# Designing a minibinder against chorismate mutase

The target is chorismate mutase from Fructilactobacillus.

Target sequence: MSESLQTARQEMQAIDAQLIPLLVKRLTTAQQIAAIKQHHGWPIFDPTREQAVLRQVQEAVADQAEQSAILEIYQALMNTTKKWEKHTIKEDNHA

Starting binder sequence: GELERLLDRAQRRVTRREPPFEVGDFMEDVQNALLDYRKRHPSAEAERLLARYYRIAKEWTAQFQ

Predicted structure:
């Protein structure tokens, strides 16, 4: 018998299997960038880079509804990443 | 208004090259205030204020090149 919902759930699981490791790698890369900035005495907060990332999303996503959703996701991602960078560097961790 | 005064202060601190971590903390507070304002009051005014903010931010981050 048809398992179309089950098939769609399997596709989503496969997507998440790719997405999750990329998100972890993005956090690790952000830690490396933050450590470089700390070494140079540069602020962690980088509003021009944040704006550039959001512009990249706008240019990459043509559909207006999808673009709006992806922009919200990226804003949350950048906010969480910034908190992660600040916590990791300042509180109790070192490379 | 208050947001304009925050932007005036941001511009002055950037122009004076005040300590980067102090300016950074202030710039983050200003960004949060502007994004919150736009969320509550979507308008051409909100977009104009944010455009001014990012012009100041571009000038500021260029100091770390």
């Amino acid at each position: 018998m048809s398992e179309s919902l089950q098939t769609a759930r399997q596709e989503m699981q496969a997507i998440d299997a790719q997405l999750i490791p990329l998100l972890v790698k993005r956090l690790t890369t952000a830690q490396q960038i933050a450590a470089i900035k700390q070494h140079h005495g540069w602020p962690i907060f980088d509003p021009t880079r944040e704006q550039a990332v959001l512009r990249q999303v706008q240019e990459a996503v043509a559909d207006q509804a999808e673009q709006s959703a992806i922009l919200e996701i990226y804003q949350a991602l950048m906010n969480t990443t910034k908190k992660w960078e600040k916590h990791t560097i300042k509180e109790d961790n070192h490379a | 208004g208050e947001l304009e005064r925050l932007l005036d202060r941001a511009q002055r601190r950037v122009t004076r090259r005040e300590p980067p971590f102090e300016v950074g903390d202030f710039m983050e507070d200003v960004q949060n205030a502007l994004l919150d304002y736009r969320k509550r009051h979507p308008s051409a005014e909100a977009e104009r204020l944010l455009a001014r903010y990012y012009r100041i931010a571009k000038e500021w981050t260029a100091q770390f090149q």

Every structure and every outcome below is computed, not measured, so real experiments could show different effects on binding.

## Pro20 to Trp, Trp60 to Leu and Thr61 to Tyr

The first parent sequence is the starting binder. Its Pro20, in helix 2, packs on the target's Pro43. In helix 3, Trp60 lies against target Pro43, Phe45 and Pro47, while Thr61 packs on target Pro47 and Thr48 and hydrogen-bonds to Thr48. This variant changes all three.

Is the combined effect of these mutations on affinity positive, negative, or null?

Prediction: Negative, and by a large margin; the parent sequence stays. The model finds no trustworthy placement for the variant, so its new contacts cannot be read. One plausible inference is that two much larger side chains and one smaller one disturb a closely packed surface, but the mutations are not separated.

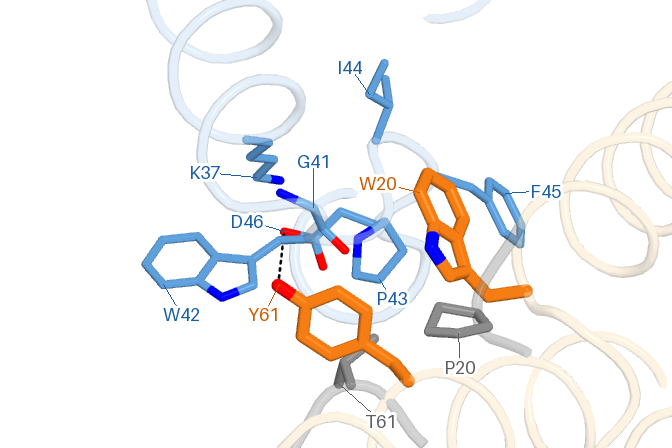
Close-up of Pro20 to Trp and Thr61 to Tyr, with the old side chains gray, the new ones orange and target residues including Trp42, Pro43 and Phe45 blue. Dashes in these pictures mark polar contacts in a single prediction; only those that persist from model to model count as bonds in the text.

## Phe64 to Leu

Phe64 sits in the loop after helix 3 and packs on the target's Trp42 and Pro43. The variant carries this single mutation.

I would appreciate it if you could let me know whether the Phe64 to Leu substitution tends to improve or spoil binding to the target.

Prediction: It tends to spoil it, and the parent sequence is kept. No reliable pose emerges, so Leu64's own contacts are unknown. Leu is greasy but has no aromatic ring, which probably makes it a poorer partner for Trp42 and Pro43.

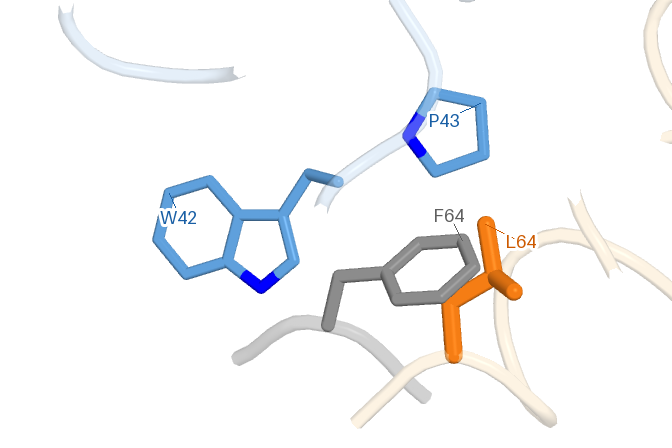
Close-up of Phe64 to Leu beside target Trp42 and Pro43.

## Glu28 to Ala, Ala57 to Gln and Phe64 to Met

In helix 2, Glu28 packs on target Phe45 and Lys82 and forms salt bridges with Lys82 and Lys86. Ala57, in helix 3, packs on target Pro47, and Phe64 covers Trp42 and Pro43. All three change together.

Would you be able to tell me whether this trio damages the interface between this binder and the target?

Prediction: Yes, binding likely suffers badly, and the parent sequence is unchanged. The variant has no dependable pose. Ala28 has no charge to offer the two target lysines, a likely contributor, though the shares of the three mutations cannot be told apart.

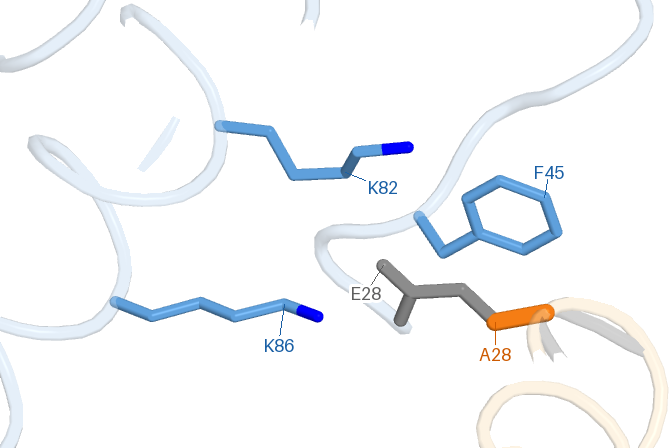
Close-up of Glu28 to Ala near target Phe45, Lys82 and Lys86, with the variant laid onto the earlier design's pose.

## Leu35 to Trp

Leu35 lies in helix 2 and makes no steady contact with the target. The variant changes only this residue.

Should Leu35 to Trp be avoided?

Prediction: No, it boosts binding, by a plain margin. The mutation is carried forward, and the new parent sequence has Trp35.

Trp35 packs on target Leu54 and Gln75. Elsewhere, binder Asn32 gains a hydrogen bond to target Asn79, the backbone of Phe64 gains one to Trp42, and Gln65 packs on Trp42. The likely reason is size: the broad aromatic side chain covers target surface that Leu does not steadily touch.

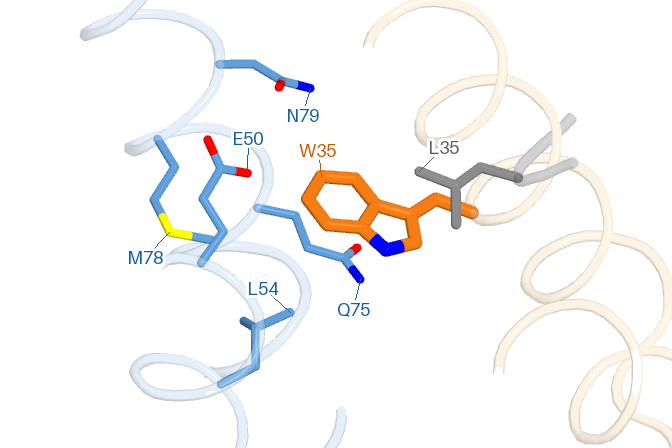
Close-up of Leu35 to Trp with target Leu54, Gln75, Met78 and Asn79 among the residues drawn.

## Gly24 to Gln, Tyr53 to Arg and Phe64 to Met

Gly24, in helix 2, only grazes target Phe45. Tyr53, in helix 3, packs on target Pro47. Phe64 packs on Trp42 and Pro43, and its backbone hydrogen-bonds to Trp42. The variant replaces all three.

Do these mutations together compromise recognition of the target?

Prediction: Yes, recognition is severely compromised, and the parent sequence holds its place. The pose is too uncertain to show what the new residues do. Trading two aromatic side chains for a charged one and a flexible one probably weakens packing on the prolines, but the part played by Gln24 stays unknown.

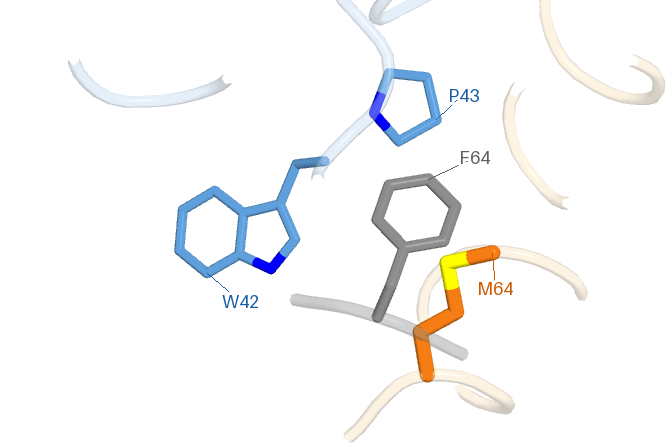
Close-up of Phe64 to Met beside target Trp42 and Pro43, with the variant laid onto the earlier design's pose.

## Gly24 to Ala

Here Gly24, with its slight contact to target Phe45, is changed alone.

Tell me whether Gly24 to Ala affects how the binder binds the target.

Prediction: It doesn't appear to; the variant ranks about level, and the parent sequence keeps Gly24. Ala24 packs on target Pro43. The added methyl group is small and nonpolar, so it plausibly fits there without adding much.

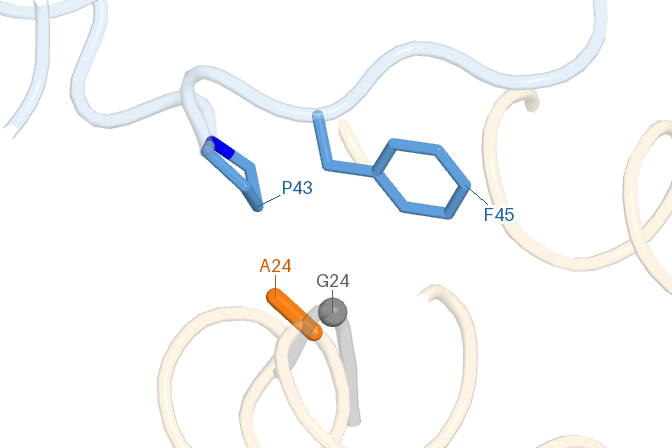
Close-up of Gly24 to Ala near target Pro43 and Phe45.

## Thr61 to Ile

In the current parent sequence, Thr61 packs on target Pro47 and Thr48. It is the only residue changed.

Is the effect of Thr61 to Ile on affinity positive, negative, or null?

Prediction: Negative, so Thr61 remains. Ile61 still packs on Pro47 and Thr48 and adds Asp46, while binder Tyr54 gains packing on Pro47 and Gln65 loses Trp42. These contacts do not clearly explain the drop. Ile lacks Thr's hydroxyl, and losing that polar group beside Thr48 may matter.

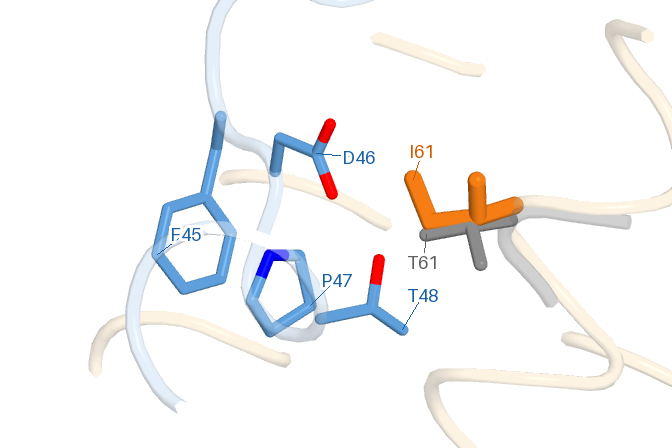
Close-up of Thr61 to Ile with target Phe45, Asp46, Pro47 and Thr48.

## Tyr53 to Leu, Tyr54 to Asn and Ala57 to Phe

These three helix 3 residues face neighboring parts of the target: Tyr53 and Ala57 pack on Pro47, and Tyr54 packs on Gln51. All are replaced.

I would appreciate it if you could let me know whether this triple substitution tends to improve or spoil binding to the target.

Prediction: It tends to spoil it, heavily, and the parent sequence stands. Leu53 has no steady target contact and Asn54 hardly meets Gln51. Phe57 packs on Phe45 and Pro47, and binder Asp25 gains a salt bridge with Lys86, yet Phe64's backbone hydrogen bond and Gln65's packing, both to Trp42, disappear. Losing two tyrosine rings probably costs more than Phe57 returns, although the mutations are not isolated.

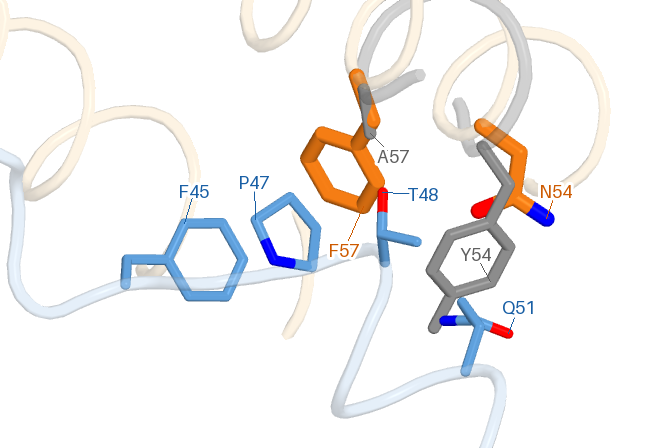
Close-up of Tyr54 to Asn and Ala57 to Phe with target Phe45, Pro47, Thr48 and Gln51.

## Glu28 to Met, Arg38 to Ser and Phe64 to Leu

Glu28 packs on target Phe45 and Lys82 and has a salt bridge with Lys86. Arg38, also in helix 2, just reaches target Gln75. Phe64 packs on Trp42 and Pro43, with a backbone hydrogen bond to Trp42. The variant alters all three.

Would you be able to tell me whether this combination damages the interface between this binder and the target?

Prediction: Yes, binding likely suffers, and nothing is carried forward. Met28 keeps Phe45 but loses Lys82 and the salt bridge. Ser38 has no steady contact, and Leu64 keeps only Pro43. Binder Gln31 gains a hydrogen bond to Lys82, while Tyr53 and Thr61 lose Pro47 and Gln65 loses Trp42. Uncharged Met cannot replace Glu's attraction to lysine, which may be part of the cost.

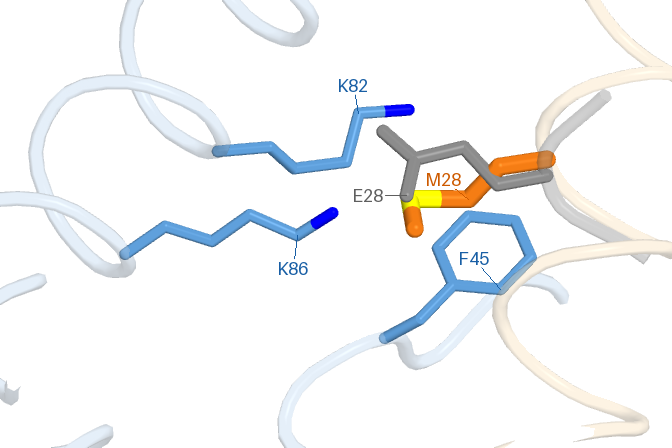
Close-up of Glu28 to Met near target Phe45, Lys82 and Lys86.

## Thr61 to Leu

Thr61, packed on target Pro47 and Thr48, again changes alone.

Should Thr61 to Leu be avoided?

Prediction: Yes, binding drops, and Thr61 stays in the parent sequence. The binder settles in a different pose, where Leu61 packs on Phe45, Pro47 and Glu50 and its backbone hydrogen-bonds to Gln75. Like Ile, Leu is bulkier than Thr and has no hydroxyl, so a poorer match to this spot is a reasonable inference.

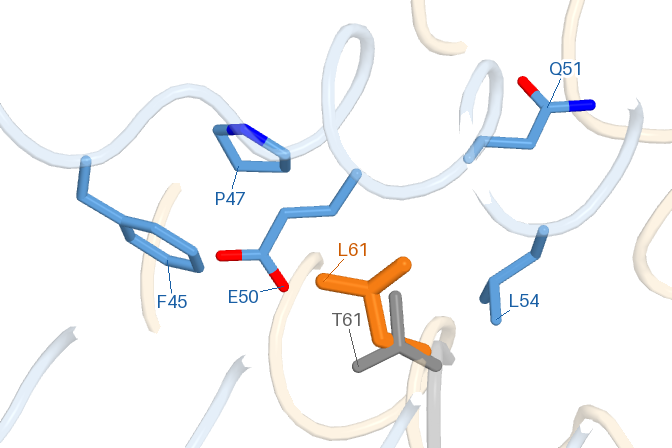
Close-up of Thr61 to Leu near target Phe45, Pro47, Glu50, Gln51 and Leu54, with the old binder laid onto the new pose.

## Glu28 to Asp

Glu28 packs on target Phe45 and Lys82 and pairs with Lys86. This single mutation keeps the negative charge on a shorter side chain.

Does Glu28 to Asp compromise recognition of the target?

Prediction: Yes, recognition is compromised, and Glu28 is retained. Asp28 still packs on Phe45 and Lys82 and forms salt bridges with both Lys82 and Lys86. Binder Asp25 also gains one with Lys86, while Gln65 loses Trp42. The contacts do not explain the decline; charge alone is evidently not enough, and side-chain length may count.

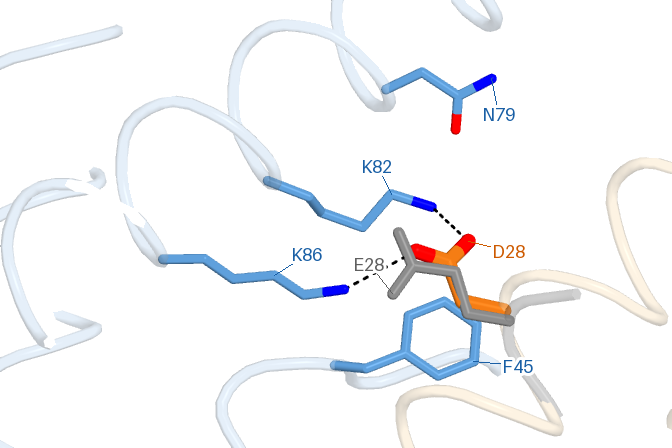
Close-up of Glu28 to Asp with target Phe45, Asn79, Lys82 and Lys86.

## Trp35 to Gln, Lys39 to Arg and Gln65 to Glu

Trp35 packs on target Leu54 and Gln75. Lys39, in helix 2, comes lightly against target Glu72, and Gln65, at the binder's end, packs on Trp42. All three change.

Tell me whether these mutations together affect how the binder binds the target.

Prediction: They seem to: binding weakens, and the parent sequence keeps Trp35. Gln35 hydrogen-bonds to Gln75 but no longer packs on Leu54. Arg39 has no steady contact; Glu65 keeps Trp42 but places its negative charge near target Asp46. Tyr54 gains Pro47, while Glu28 loses Lys82, Asn32 loses its bond to Asn79 and Thr61 loses Pro47. Less aromatic surface at position 35 is a likely factor, not a proven one.

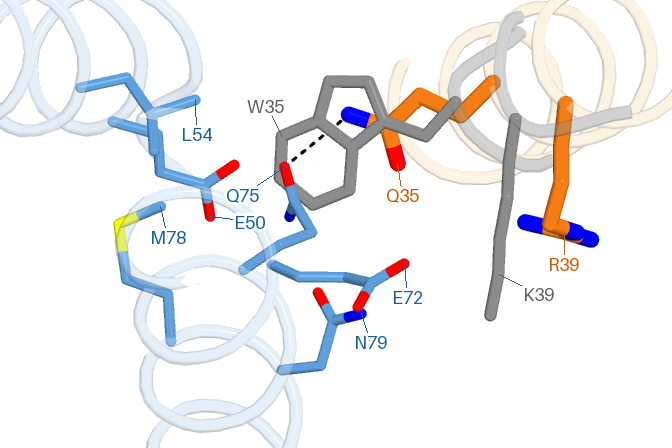
Close-up of Trp35 to Gln and Lys39 to Arg with target Leu54, Glu72, Gln75 and Met78 among the residues drawn.

## Arg13 to Met, Gly24 to Ala and Gln63 to Arg

Arg13, in helix 1, and Gln63, in helix 3, make no steady target contact. Gly24 only brushes target Phe45. The variant changes all three.

Is the combined effect of these mutations on affinity positive, negative, or null?

Prediction: Positive, by a large margin. All three are carried forward into the new parent sequence, alongside Trp35.

Ala24 packs on target Pro43, but Met13 and Arg63 still make no steady contact. Phe64's backbone hydrogen bond and Gln65's packing, both to Trp42, are lost. The contacts do not explain the gain. Ala24 alone is predicted neutral in the earlier parent sequence, so the benefit may come from the other two or from the combination.

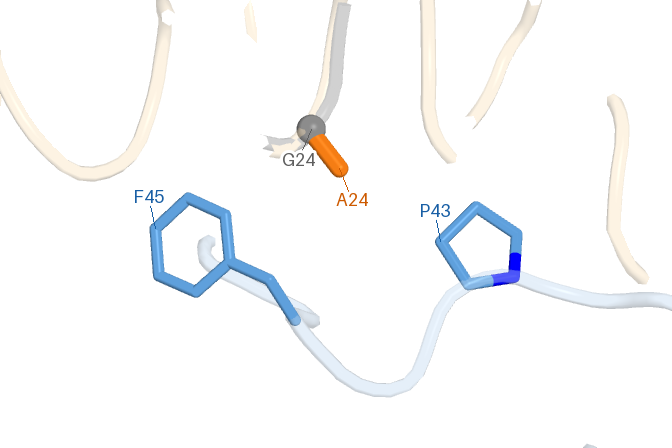
Close-up of Gly24 to Ala near target Pro43 and Phe45 in the triple variant.

## Lys58 to His

Lys58, in helix 3, has only marginal contact with target Thr48. It changes alone.

I would appreciate it if you could let me know whether the Lys58 to His substitution tends to improve or spoil binding to the target.

Prediction: Seems to do neither, and the parent sequence keeps Lys58. His58 has the same marginal contact with Thr48. Trp35 loses Met78 and Lys39 loses Glu72, without a clear predicted penalty. A residue so lightly engaged probably has little influence here.

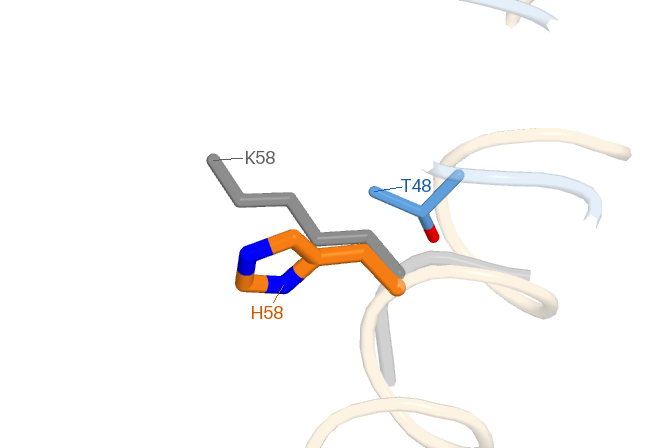
Close-up of Lys58 to His beside target Thr48.

## Asn32 to Gln, Trp35 to Ser and Lys58 to Ser

Asn32, in helix 2, hydrogen-bonds to target Asn79. Trp35 now packs on Leu54, Gln75 and Met78, and Lys58 lightly meets Thr48. All three are replaced.

Would you be able to tell me whether this set damages the interface between this binder and the target?

Prediction: Yes, binding likely suffers greatly, and the parent sequence is unchanged. The model cannot place the variant with confidence. Ser35 is small and polar, so it probably cannot cover the surface that Trp35 does, but the separate effects remain unresolved.

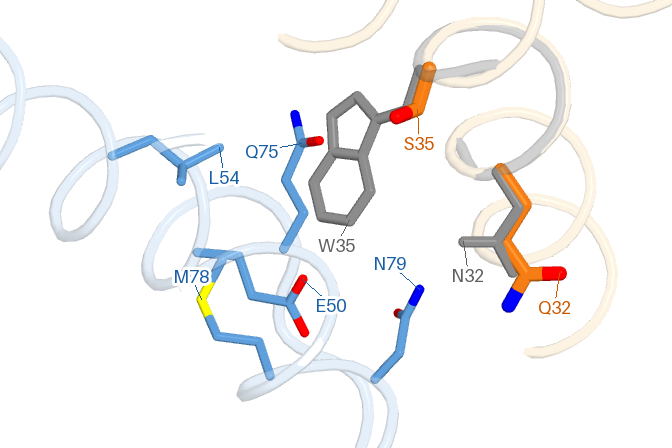
Close-up of Asn32 to Gln and Trp35 to Ser with target Leu54, Gln75, Met78 and Asn79 among the residues drawn, the variant laid onto the earlier design's pose.

## Trp35 to Tyr, Tyr54 to Asn and Thr61 to Val

Trp35 packs on target Leu54, Gln75 and Met78; Tyr54 packs on Gln51; Thr61 packs on Pro47 and Thr48 and hydrogen-bonds to Thr48. The variant changes them together.

Should this combination be avoided?

Prediction: Yes, binding drops sharply, and none of it is kept. The pose shifts: Tyr35 packs on Pro43, Asn54 has no steady contact and Val61 packs on Gln51. Val61 has no hydroxyl with which to keep the bond to Thr48, a probable part of the loss.

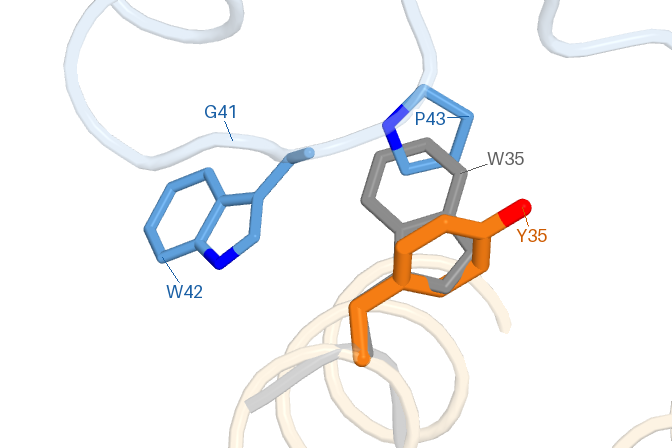
Close-up of Trp35 to Tyr with target Gly41, Trp42 and Pro43, the old binder laid onto the new pose.

## Gln31 to Ala, Tyr54 to Gly and Lys58 to Arg

Gln31, in helix 2, packs on target Phe45 and hydrogen-bonds to Glu50. Tyr54 packs on Gln51, and Lys58 slightly touches Thr48. All three change.

Do these mutations together compromise recognition of the target?

Prediction: Yes, recognition is strongly compromised, and the parent sequence remains. Ala31 and Gly54 have no steady contact. Arg58 packs on Thr48 and adds a backbone hydrogen bond to it, and Met27 gains Pro47, but Phe21 loses Trp42 and Pro43 and Asn32 loses Asn79. Removing Gln31's polar group and Tyr54's ring likely outweighs what Arg58 adds.

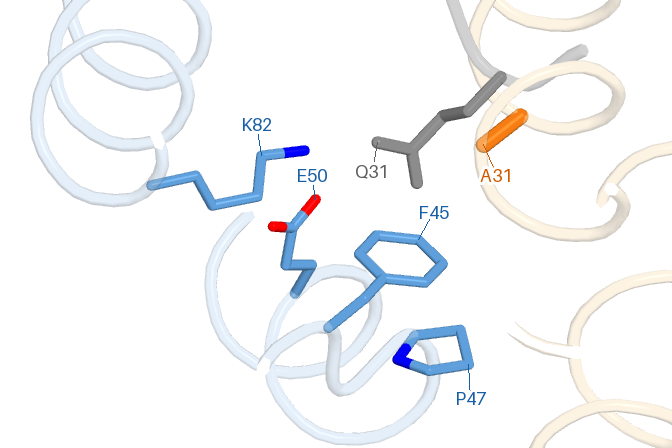
Close-up of Gln31 to Ala with target Phe45, Pro47, Glu50 and Lys82.

## What this target wants from a binder

The best design overall carries Leu35 to Trp, Arg13 to Met, Gly24 to Ala and Gln63 to Arg, and is predicted to bind far better than the starting binder.

Final binder sequence: GELERLLDRAQRMVTRREPPFEVADFMEDVQNALWDYRKRHPSAEAERLLARYYRIAKEWTARFQ

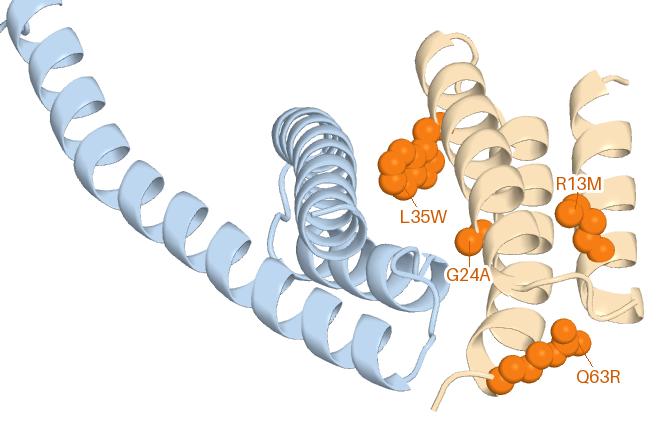
The whole final complex, with the target pale blue, the binder pale orange and the side chains that differ from the start shown as orange spheres.

The predictions favor an aromatic residue at position 64 against target Trp42 and Pro43: Leu alone weakens binding, and every combination with Leu or Met there also does worse. They favor Trp at position 35 over Leu, for cover across Leu54, Gln75 and Met78; Gln, Ser and Tyr appear only in losing combinations.

Position 28 favors Glu, facing Lys82 and Lys86. Asp alone is worse despite keeping the charge, and Ala and Met fare badly in company. Position 61 favors Thr, since Ile and Leu each weaken binding alone.

Support is more tentative for Gln31 near Glu50, Asn32 near Asn79, and Tyr53 and Tyr54 near Pro47 and Gln51, because their replacements are only tried in groups. The same doubt covers Pro20, Ala57 and Trp60.

Position 24 accepts Ala, and position 58 tolerates His. Met13 and Arg63 belong to a strongly favored combination, but their individual value is unknown. The predictions advise against giving up aromatic cover at 64 or 35, or altering Glu28 or Thr61 merely because a replacement seems to keep its contacts.